Side-chain swaps in a nanobody designed against an Aneurinibacillus cupin

A histidine is the landmark of this site on a cupin domain-containing protein from Aneurinibacillus. It lies in a loop beside strands bearing hydrophobic and basic side chains. The binder is a 116-residue nanobody (VHH). All structures and binding effects described here are computed, and none has been tested by experiment.

Target sequence: MQVVKLKNLIEEKQIARAKVLSFDKGDIVNLQVKTGEKIARHQTPCDAVVTVVSGEVLFSAGEEAVRLTPGMLIHLKPHEDHELLAIEDASLLVMKIGENRNCGHHG

Starting nanobody: QVQLVESGGGLVQPGGRLRLSCAASGFTFKSFAMQWYRQSPGTERELVAAIDAGGKPTDYGDSVKGRFTISRDNAKTTVYLEMNSLKPEDTATYYCSAYTLTEGYWGRGTQVTVSS

Here is the predicted structure of the unmutated complex.
């Protein structure tokens, strides 16, 4: 059993990333983003799940945009283009799901 | 290892032009958004230009719009910044950056000096 307590990482940075859990079939990264910051369109090679721990983001994939708040999850297919804009200071968990050889979790 | 290596900086006169390159290795370049930032001594790092993974420019800093062009070549795993009509105010260290939701990388920077 691995237990992680999330920390505030954006007192000194506009965007911060911490890998909080890592195992054979997944990586979980805590992404923290200050209001107004954007992560431009990009893609990942495996399935990913994004959920909001606190705050609010506008999350876009393909032609769709969704306002993500705590209690919501979004699933991204492999190679699906996506982008993010922080509407409020936000803390998210980004879970990349799949075996390391297919997802690049440790390399 | 992930590496971002900037090049093409130097000394140039006002009104001149330069082309910066950022050679990337150690990650799947075509999946990442890429950005150029700059920083002068005593200032905060500021966004110069951004380009998405598909090669579409997505942002330019207000002071460089119309003068600078970002582009990328996925086959060469390189991002470029074409800088035209350079001004003394463009003097800075220019940094290449690569981002996804879960990953963020920075280069060591290349110096651009615009002076008579």
């Amino acid at each position: 059993m691995q237990v992680v307590k999330l920390k505030n990482l954006i007192e000194e940075k506009q965007i911060a990333r911490a890998k909080v859990l890592s195992f054979d079939k997944g990586d979980i990264v805590n992404l923290q983003v200050k209001t107004g910051e954007k992560i431009a369109r990009h893609q990942t090679p495996c399935d990913a799940v994004v959920t909001v721990v606190s705050g609010e983001v506008l999350f876009s994939a393909g032609e769709e945009a969704v306002r993500l708040t705590p209690g919501m999850l979004i699933h991204l297919k492999p190679h699906e283009d996506h982008e993010l804009l922080a509407i409020e200071d936000a803390s998210l968990l980004v879970m990349k799901i799949g075996e390391n050889r297919n997802c690049g979790h440790h390399g | 290892q992930v590496q971002l290596v900037e090049s093409g900086g130097g000394l140039v006169q006002p009104g001149g032009r330069l082309r910066l390159s950022c050679a990337a290795s150690g990650f799947t370049f075509k999946s990442f958004a890429m950005q150029w930032y700059r920083q002068s001594p005593g200032t905060e790092r500021e966004l110069v230009a951004a380009i998405d993974a598909g090669g579409k420019p997505t942002d330019y800093g207000d002071s460089v719009k119309g003068r600078f062009t970002i582009s990328r070549d996925n086959a060469k795993t390189t991002v470029y910044l074409e800088m035209n009509s350079l001004k003394p105010e463009d003097t800075a260290t220019y940094y290449c950056s690569a981002y996804t939701l879960t990953e963020g990388y920075w280069g060591r920077g290349t110096q651009v000096t615009v002076s008579s």

Numbering is sequential along each chain and follows no antibody scheme. The landmark is target His42. At the start, the binder's CDR3 loop inserts Leu101 beside it and forms backbone hydrogen bonds to target Arg17, while CDR1 and CDR2 lie along target Ala40, Arg41 and Gln43. Each trial applies one or more swaps to the binder and is compared with the baseline, the best design up to that point.

Trial 1. For Y99V, the predicted binding outlook is positive. In CDR3, Tyr99 rests against target Arg17, whereas the smaller valine only grazes target Arg17, Ile39 and His42. No strong new contact explains the gain, although a compact side chain may be easier to accommodate here than an aromatic ring. Y99V enters the baseline.

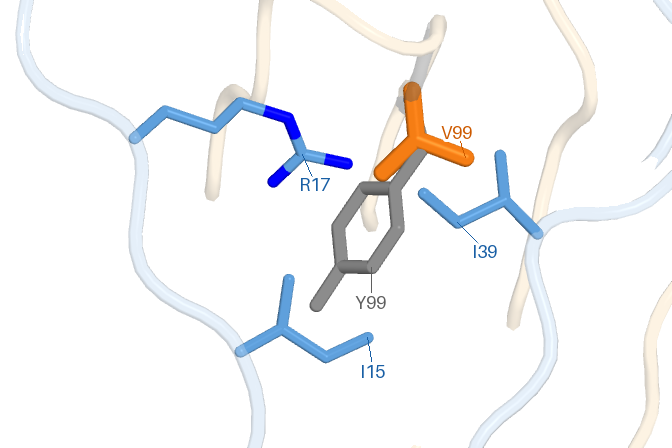
Y99V near target Ile15, Arg17 and Ile39, with the old side chain in gray, the new one in orange and target residues in blue. Dashes in these pictures mark polar contacts in a single prediction; the discussion ignores those that don't recur across predictions.

Trial 2. Our model suggests that T102K severely hinders recognition of the target. Thr102 of CDR3 sits against target Val29, Val94 and Lys96, but the lysine variant has no reliable pose from which to read contacts. A long, positive side chain probably suits neither the valines nor the like charge of Lys96. The baseline keeps threonine.

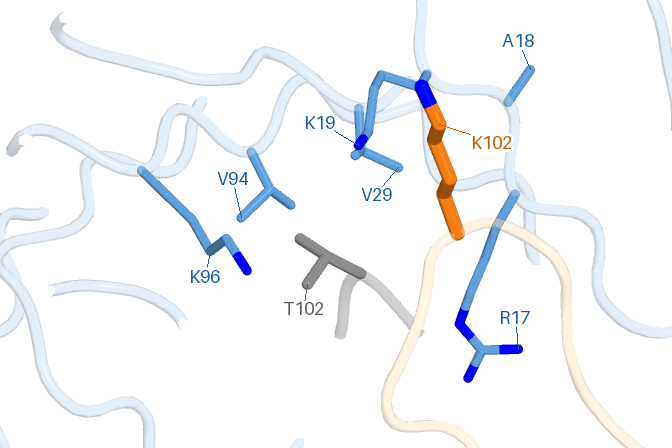
T102K laid onto the earlier design's pose, with target Arg17, Val29, Val94 and Lys96.

Trial 3. F27E with L101V sends predicted binding downward. CDR1 position 27 only brushes target His105, whether it is phenylalanine or glutamate. Leu101 fills a pocket formed by target Leu31, Ile39, His42, Phe59, His82, Leu84 and Val94. Valine no longer reaches Phe59 or Leu84 and loses the backbone hydrogen bond to Arg17. An underfilled pocket is a plausible cause, though this trial cannot separate the swaps. Neither is kept.

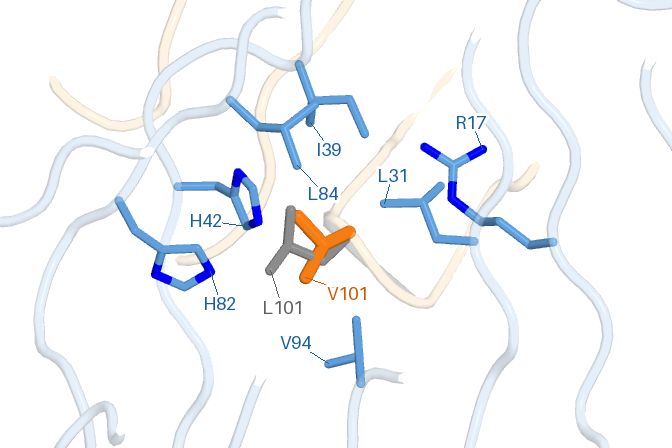
L101V among target Arg17, Leu31, Ile39, His42, His82, Leu84 and Val94.

Trial 4. With A33Y and A53V together, the modelled outlook is strongly negative. In the baseline, Ala33 of CDR1 lies against target Ala40, and Ala53 of CDR2 makes a backbone-to-backbone hydrogen bond with target Arg41. The variant cannot be placed with confidence. Such close approaches may leave little room for larger side chains, but either swap could be responsible. Both alanines stay.

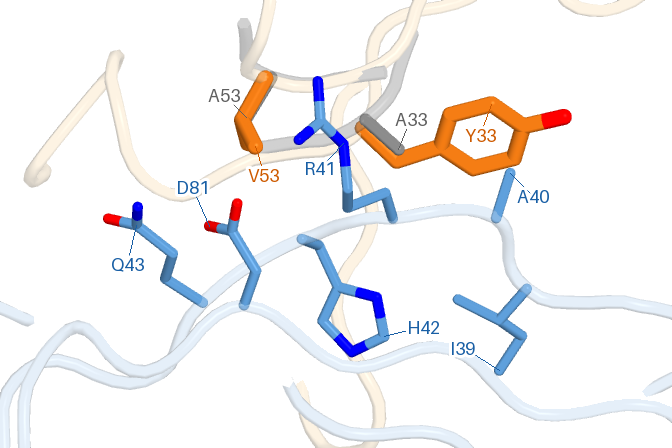
A33Y and A53V beside target Ile39, Ala40, Arg41, His42 and Gln43.

Trial 5. The model indicates that T100I with L101Q greatly impairs recognition. Thr100 leans on target His42 and hydrogen-bonds through its backbone to target Arg17, next to the pocket-filling Leu101. After the swaps, no dependable pose emerges. Burying a polar amide in a largely hydrophobic pocket is likely to be costly, and the loss of the threonine hydroxyl may also matter. The baseline is unchanged.

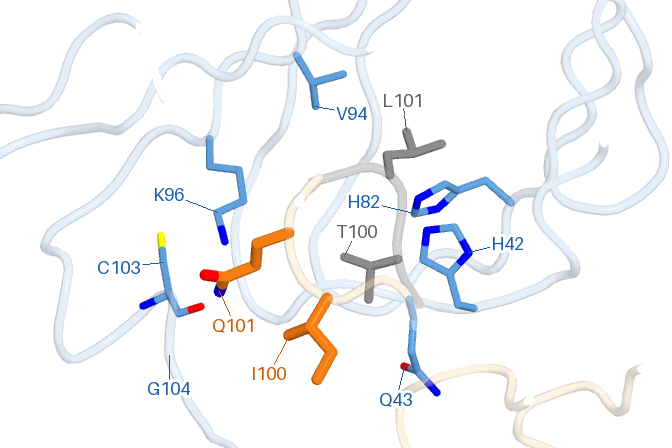
T100I and L101Q laid onto the earlier design's pose, with target His42, Gln43, His82, Val94 and Lys96.

Trial 6. For S31L, the computed direction of binding is upward. Ser31 of CDR1 offers a backbone-to-backbone hydrogen bond with target Gln43. Leucine preserves it and adds side-chain packing against target Gln43 and Pro45, a surface that a longer nonpolar group seems well suited to cover. Elsewhere, binder Ala53 settles against target His42, and binder Val99 against target Arg17. S31L joins Y99V in the baseline.

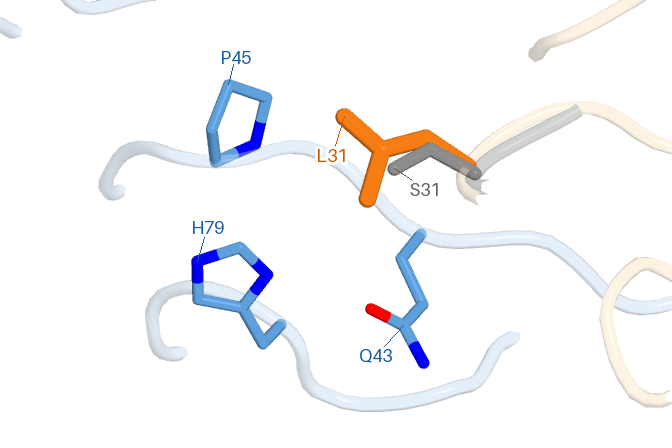
S31L beside target Gln43, Pro45 and His79.

Trial 7. The expected outlook for Y105F is neutral. Binder Tyr105, at the end of CDR3, makes only glancing contact with target His106, and phenylalanine makes no consistent contact. The salt bridge from binder Glu103 to target Lys96 also disappears, without a clear overall penalty. The hydroxyl appears to contribute little in this design, and the baseline retains tyrosine.

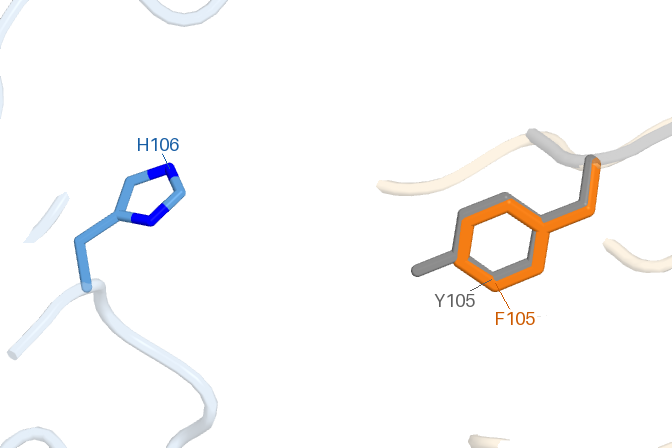
Y105F near target His106.

Trial 8. Our model suggests that E103Q weakens recognition. Glu103 of CDR3 makes a backbone hydrogen bond to target Arg17 and a salt bridge with target Lys96. Glutamine, similar in size but uncharged, retains only the backbone bond. The packing of binder Ala53 on target His42 and binder Val99 on target Arg17 also lapses. Negative charge seems useful here, although the salt bridge vanished harmlessly in trial 7 and may not be the whole explanation. Glutamate stays.

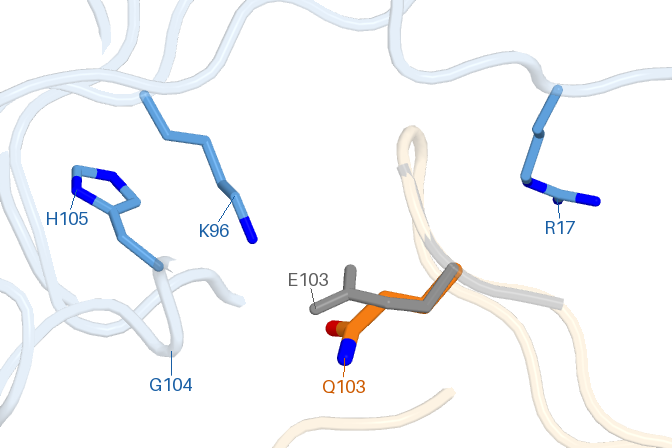
E103Q with target Arg17, Lys96, Gly104 and His105.

Trial 9. G26A with L101F moves predicted binding downward. Gly26 of CDR1 skims target His106, while alanine has no persistent contact. Phe101 keeps the contacts of leucine and also reaches target Val50 and Glu83. However, binder Ala53 leaves target His42, and binder Glu103 loses its salt bridge to target Lys96. The ring may fill the pocket at the expense of the surrounding fit, or alanine may restrict CDR1. Both swaps are dropped.

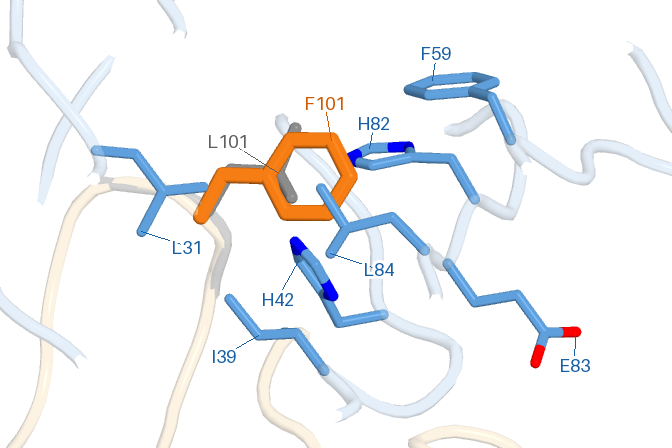
L101F among target Leu31, Ile39, His42, Phe59, His82, Glu83 and Leu84.

Trial 10. For T58A with G104A, the modelled outlook is positive. CDR2 position 58 stays in marginal contact with target Ala40. In CDR3, Gly104 hardly meets target Arg17, whereas the methyl group of alanine packs against it. Binder Phe27 now rests on target His105, and binder Thr28 hydrogen-bonds to the backbone of that histidine, although binder Asp59 loses a salt bridge with target Lys38. Added packing and a less flexible CDR3 could explain the gain, but neither swap is tested alone. Both enter the baseline.

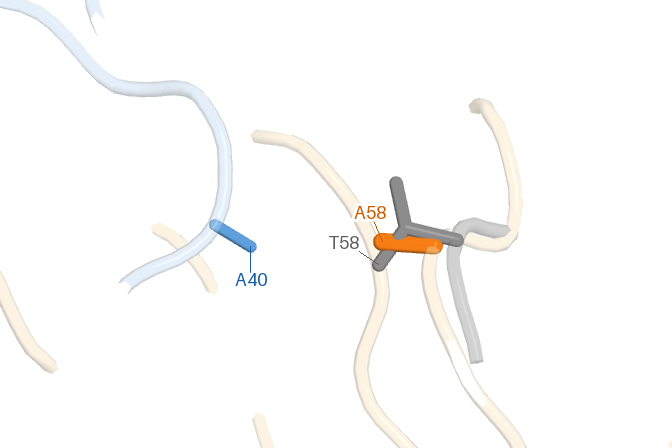
T58A near target Ala40.

Trial 11. On its own, L101V is predicted to hinder recognition. The shorter side chain gives up target Ile39, Phe59 and Leu84, along with the backbone hydrogen bond to target Arg17. Near the target's C-terminus, binder Val2 parts from His106, and binder Phe27 and Thr28 lose contacts with His105. Valine is thus unfavorable even without the accompanying F27E of trial 3, probably because it is too short for the pocket. Leucine remains.

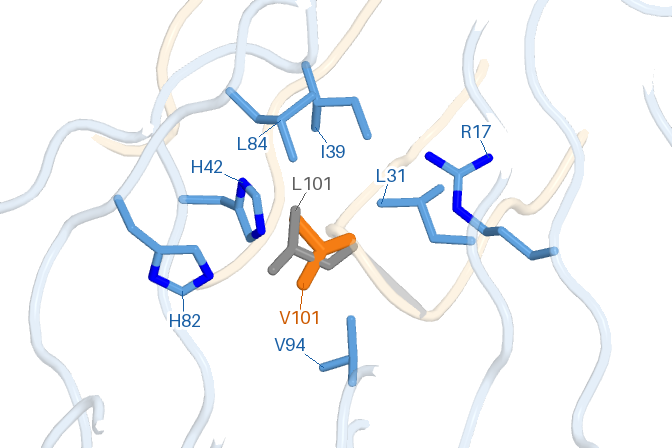
L101V with target Arg17, Leu31, Ile39, His42, His82, Leu84 and Val94.

Trial 12. F27I with D52S sends computed binding sharply downward. Phe27 packs against target His105, but isoleucine finds no lasting partner. Asp52 of CDR2 lies against target Arg41 and hydrogen-bonds to its backbone, despite the like charge of target Glu83 nearby. Serine merely brushes target Glu37 as the whole pose shifts. Binder Val2, Thr28 and Tyr105 also lose contacts with target His105 or His106. Removing supports from two loops at once may let the binder slide, and neither swap is adopted.

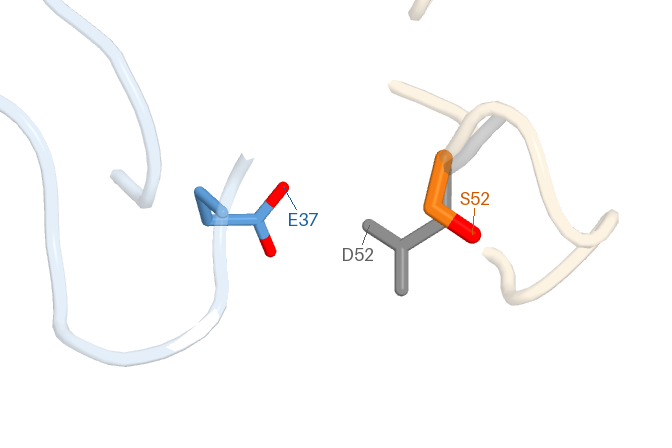
D52S near target Glu37, with the old binder laid onto the new pose.

Trial 13. The predicted outlook for F27L with E103Y is negative. Leu27 touches target His105 only lightly compared with phenylalanine. Tyr103 keeps the backbone bond to target Arg17 and the packing on His105, but exchanges the salt bridge with target Lys96 for a hydrogen bond and no longer hydrogen-bonds to His105. Binder Thr28 also loses a bond to that histidine. The result fits the preference for glutamate in trial 8, though the loss of the ring at 27 may contribute. The baseline stands.

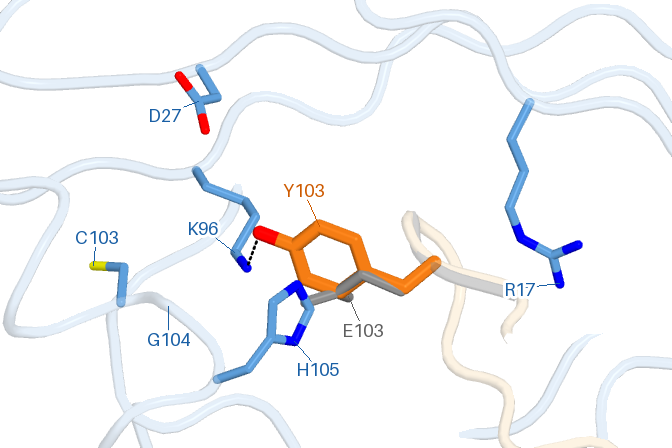
E103Y with target Arg17, Asp27, Lys96 and His105.

Trial 14. Our model suggests that K30R with K56R leaves recognition about the same. Neither Lys30 in CDR1 nor Lys56 in CDR2 engages the target consistently. Arg30 just reaches target Gln43 and His79, and Arg56 remains free. Some contacts of binder Val2, Phe27 and Thr28 with target His105 and His106 fade without evident cost. These charge-preserving swaps probably matter little because they lie outside the core interface. The lysines are kept.

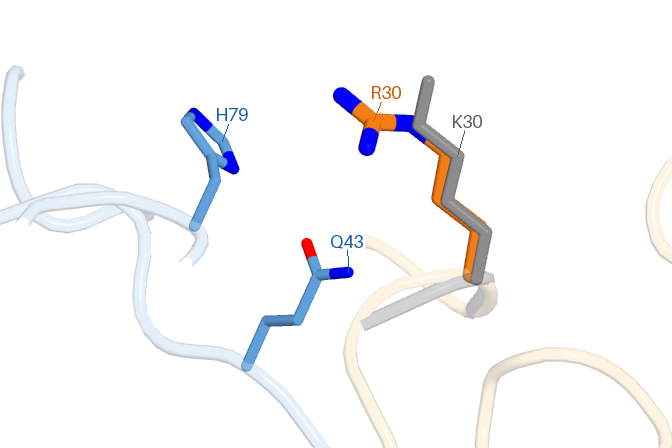
K30R near target Gln43 and His79.

Trial 15. For L31M, predicted binding shows no clear movement. Methionine reproduces leucine's backbone bond with target Gln43 and its packing on Gln43 and Pro45. It also reaches target His79, while binder Val2 loses touch with target His106. Either nonpolar side chain apparently covers this patch adequately, and leucine stays in the baseline.

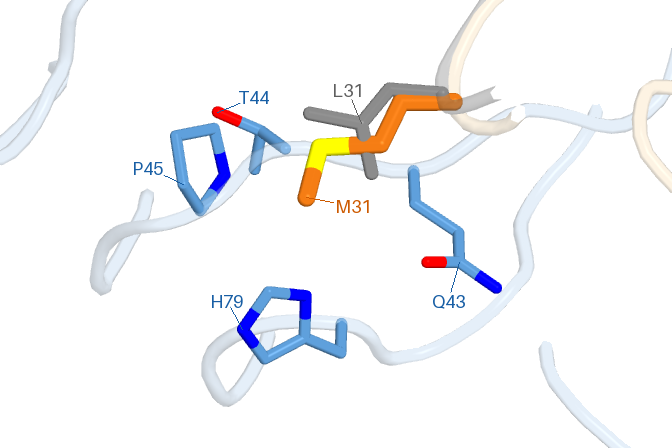
L31M beside target Gln43, Thr44, Pro45 and His79.

Trial 16. With F32Y and V99Q, the computed outlook is negative. Phe32 of CDR1 packs against target His105, whereas tyrosine only skims His105 and His42. Gln99 replaces the light contacts of valine with a hydrogen bond to target Arg17, but binder Thr28 and Glu103 lose their hydrogen bonds to His105. The added polar groups may disturb the neighboring fit more than the new bond repays, though their separate effects are unknown. Neither swap is carried forward.

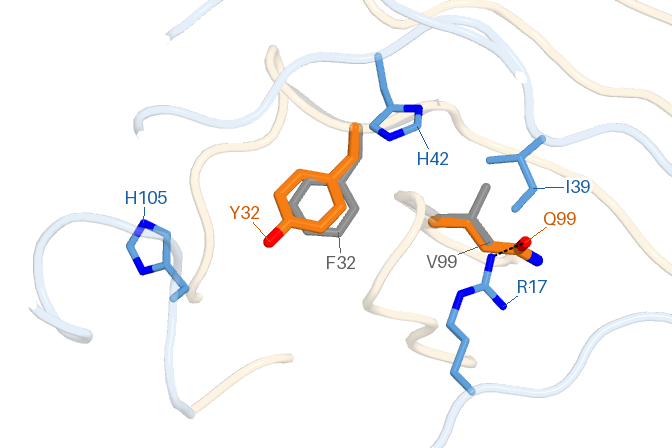
F32Y and V99Q with target Arg17, Ile39, His42 and His105.

The best design is the baseline established in trial 10, carrying S31L, T58A, Y99V and G104A. It is predicted to bind far better than the starting nanobody, and its interface is modelled with confidence.

Final nanobody: QVQLVESGGGLVQPGGRLRLSCAASGFTFKLFAMQWYRQSPGTERELVAAIDAGGKPADYGDSVKGRFTISRDNAKTTVYLEMNSLKPEDTATYYCSAVTLTEAYWGRGTQVTVSS

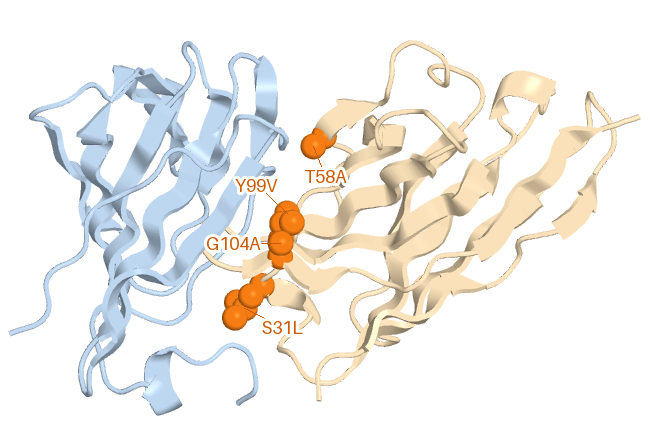
The final complex, with the target in pale blue, the binder in pale orange and side chains that differ from the start as orange spheres.

The predictions favor a binder centered on leucine at position 101, filling the hydrophobic pocket beside target His42. Backbone hydrogen bonds from binder residues 100, 101 and 103 to target Arg17 hold this loop in place. Around it, the preferred residues are a compact valine at 99, threonines at 100 and 102, and glutamate at 103 facing target Lys96. Alanine at 104 is supported only together with alanine at 58.

Along the target loop from Ala40 to Pro45, the models favor leucine or methionine at binder position 31, and keeping the alanines at 33 and 53 and the aspartate at 52. Binder Phe27, Thr28 and Phe32 meet target His105, although contacts in that region vary between similarly performing designs. The predictions argue against valine at 101, lysine at 102 and a neutral residue at 103. Paired swaps also caution, less conclusively, against a polar or aromatic residue at 101, added bulk at 33 and 53, and replacing Phe27 or Asp52.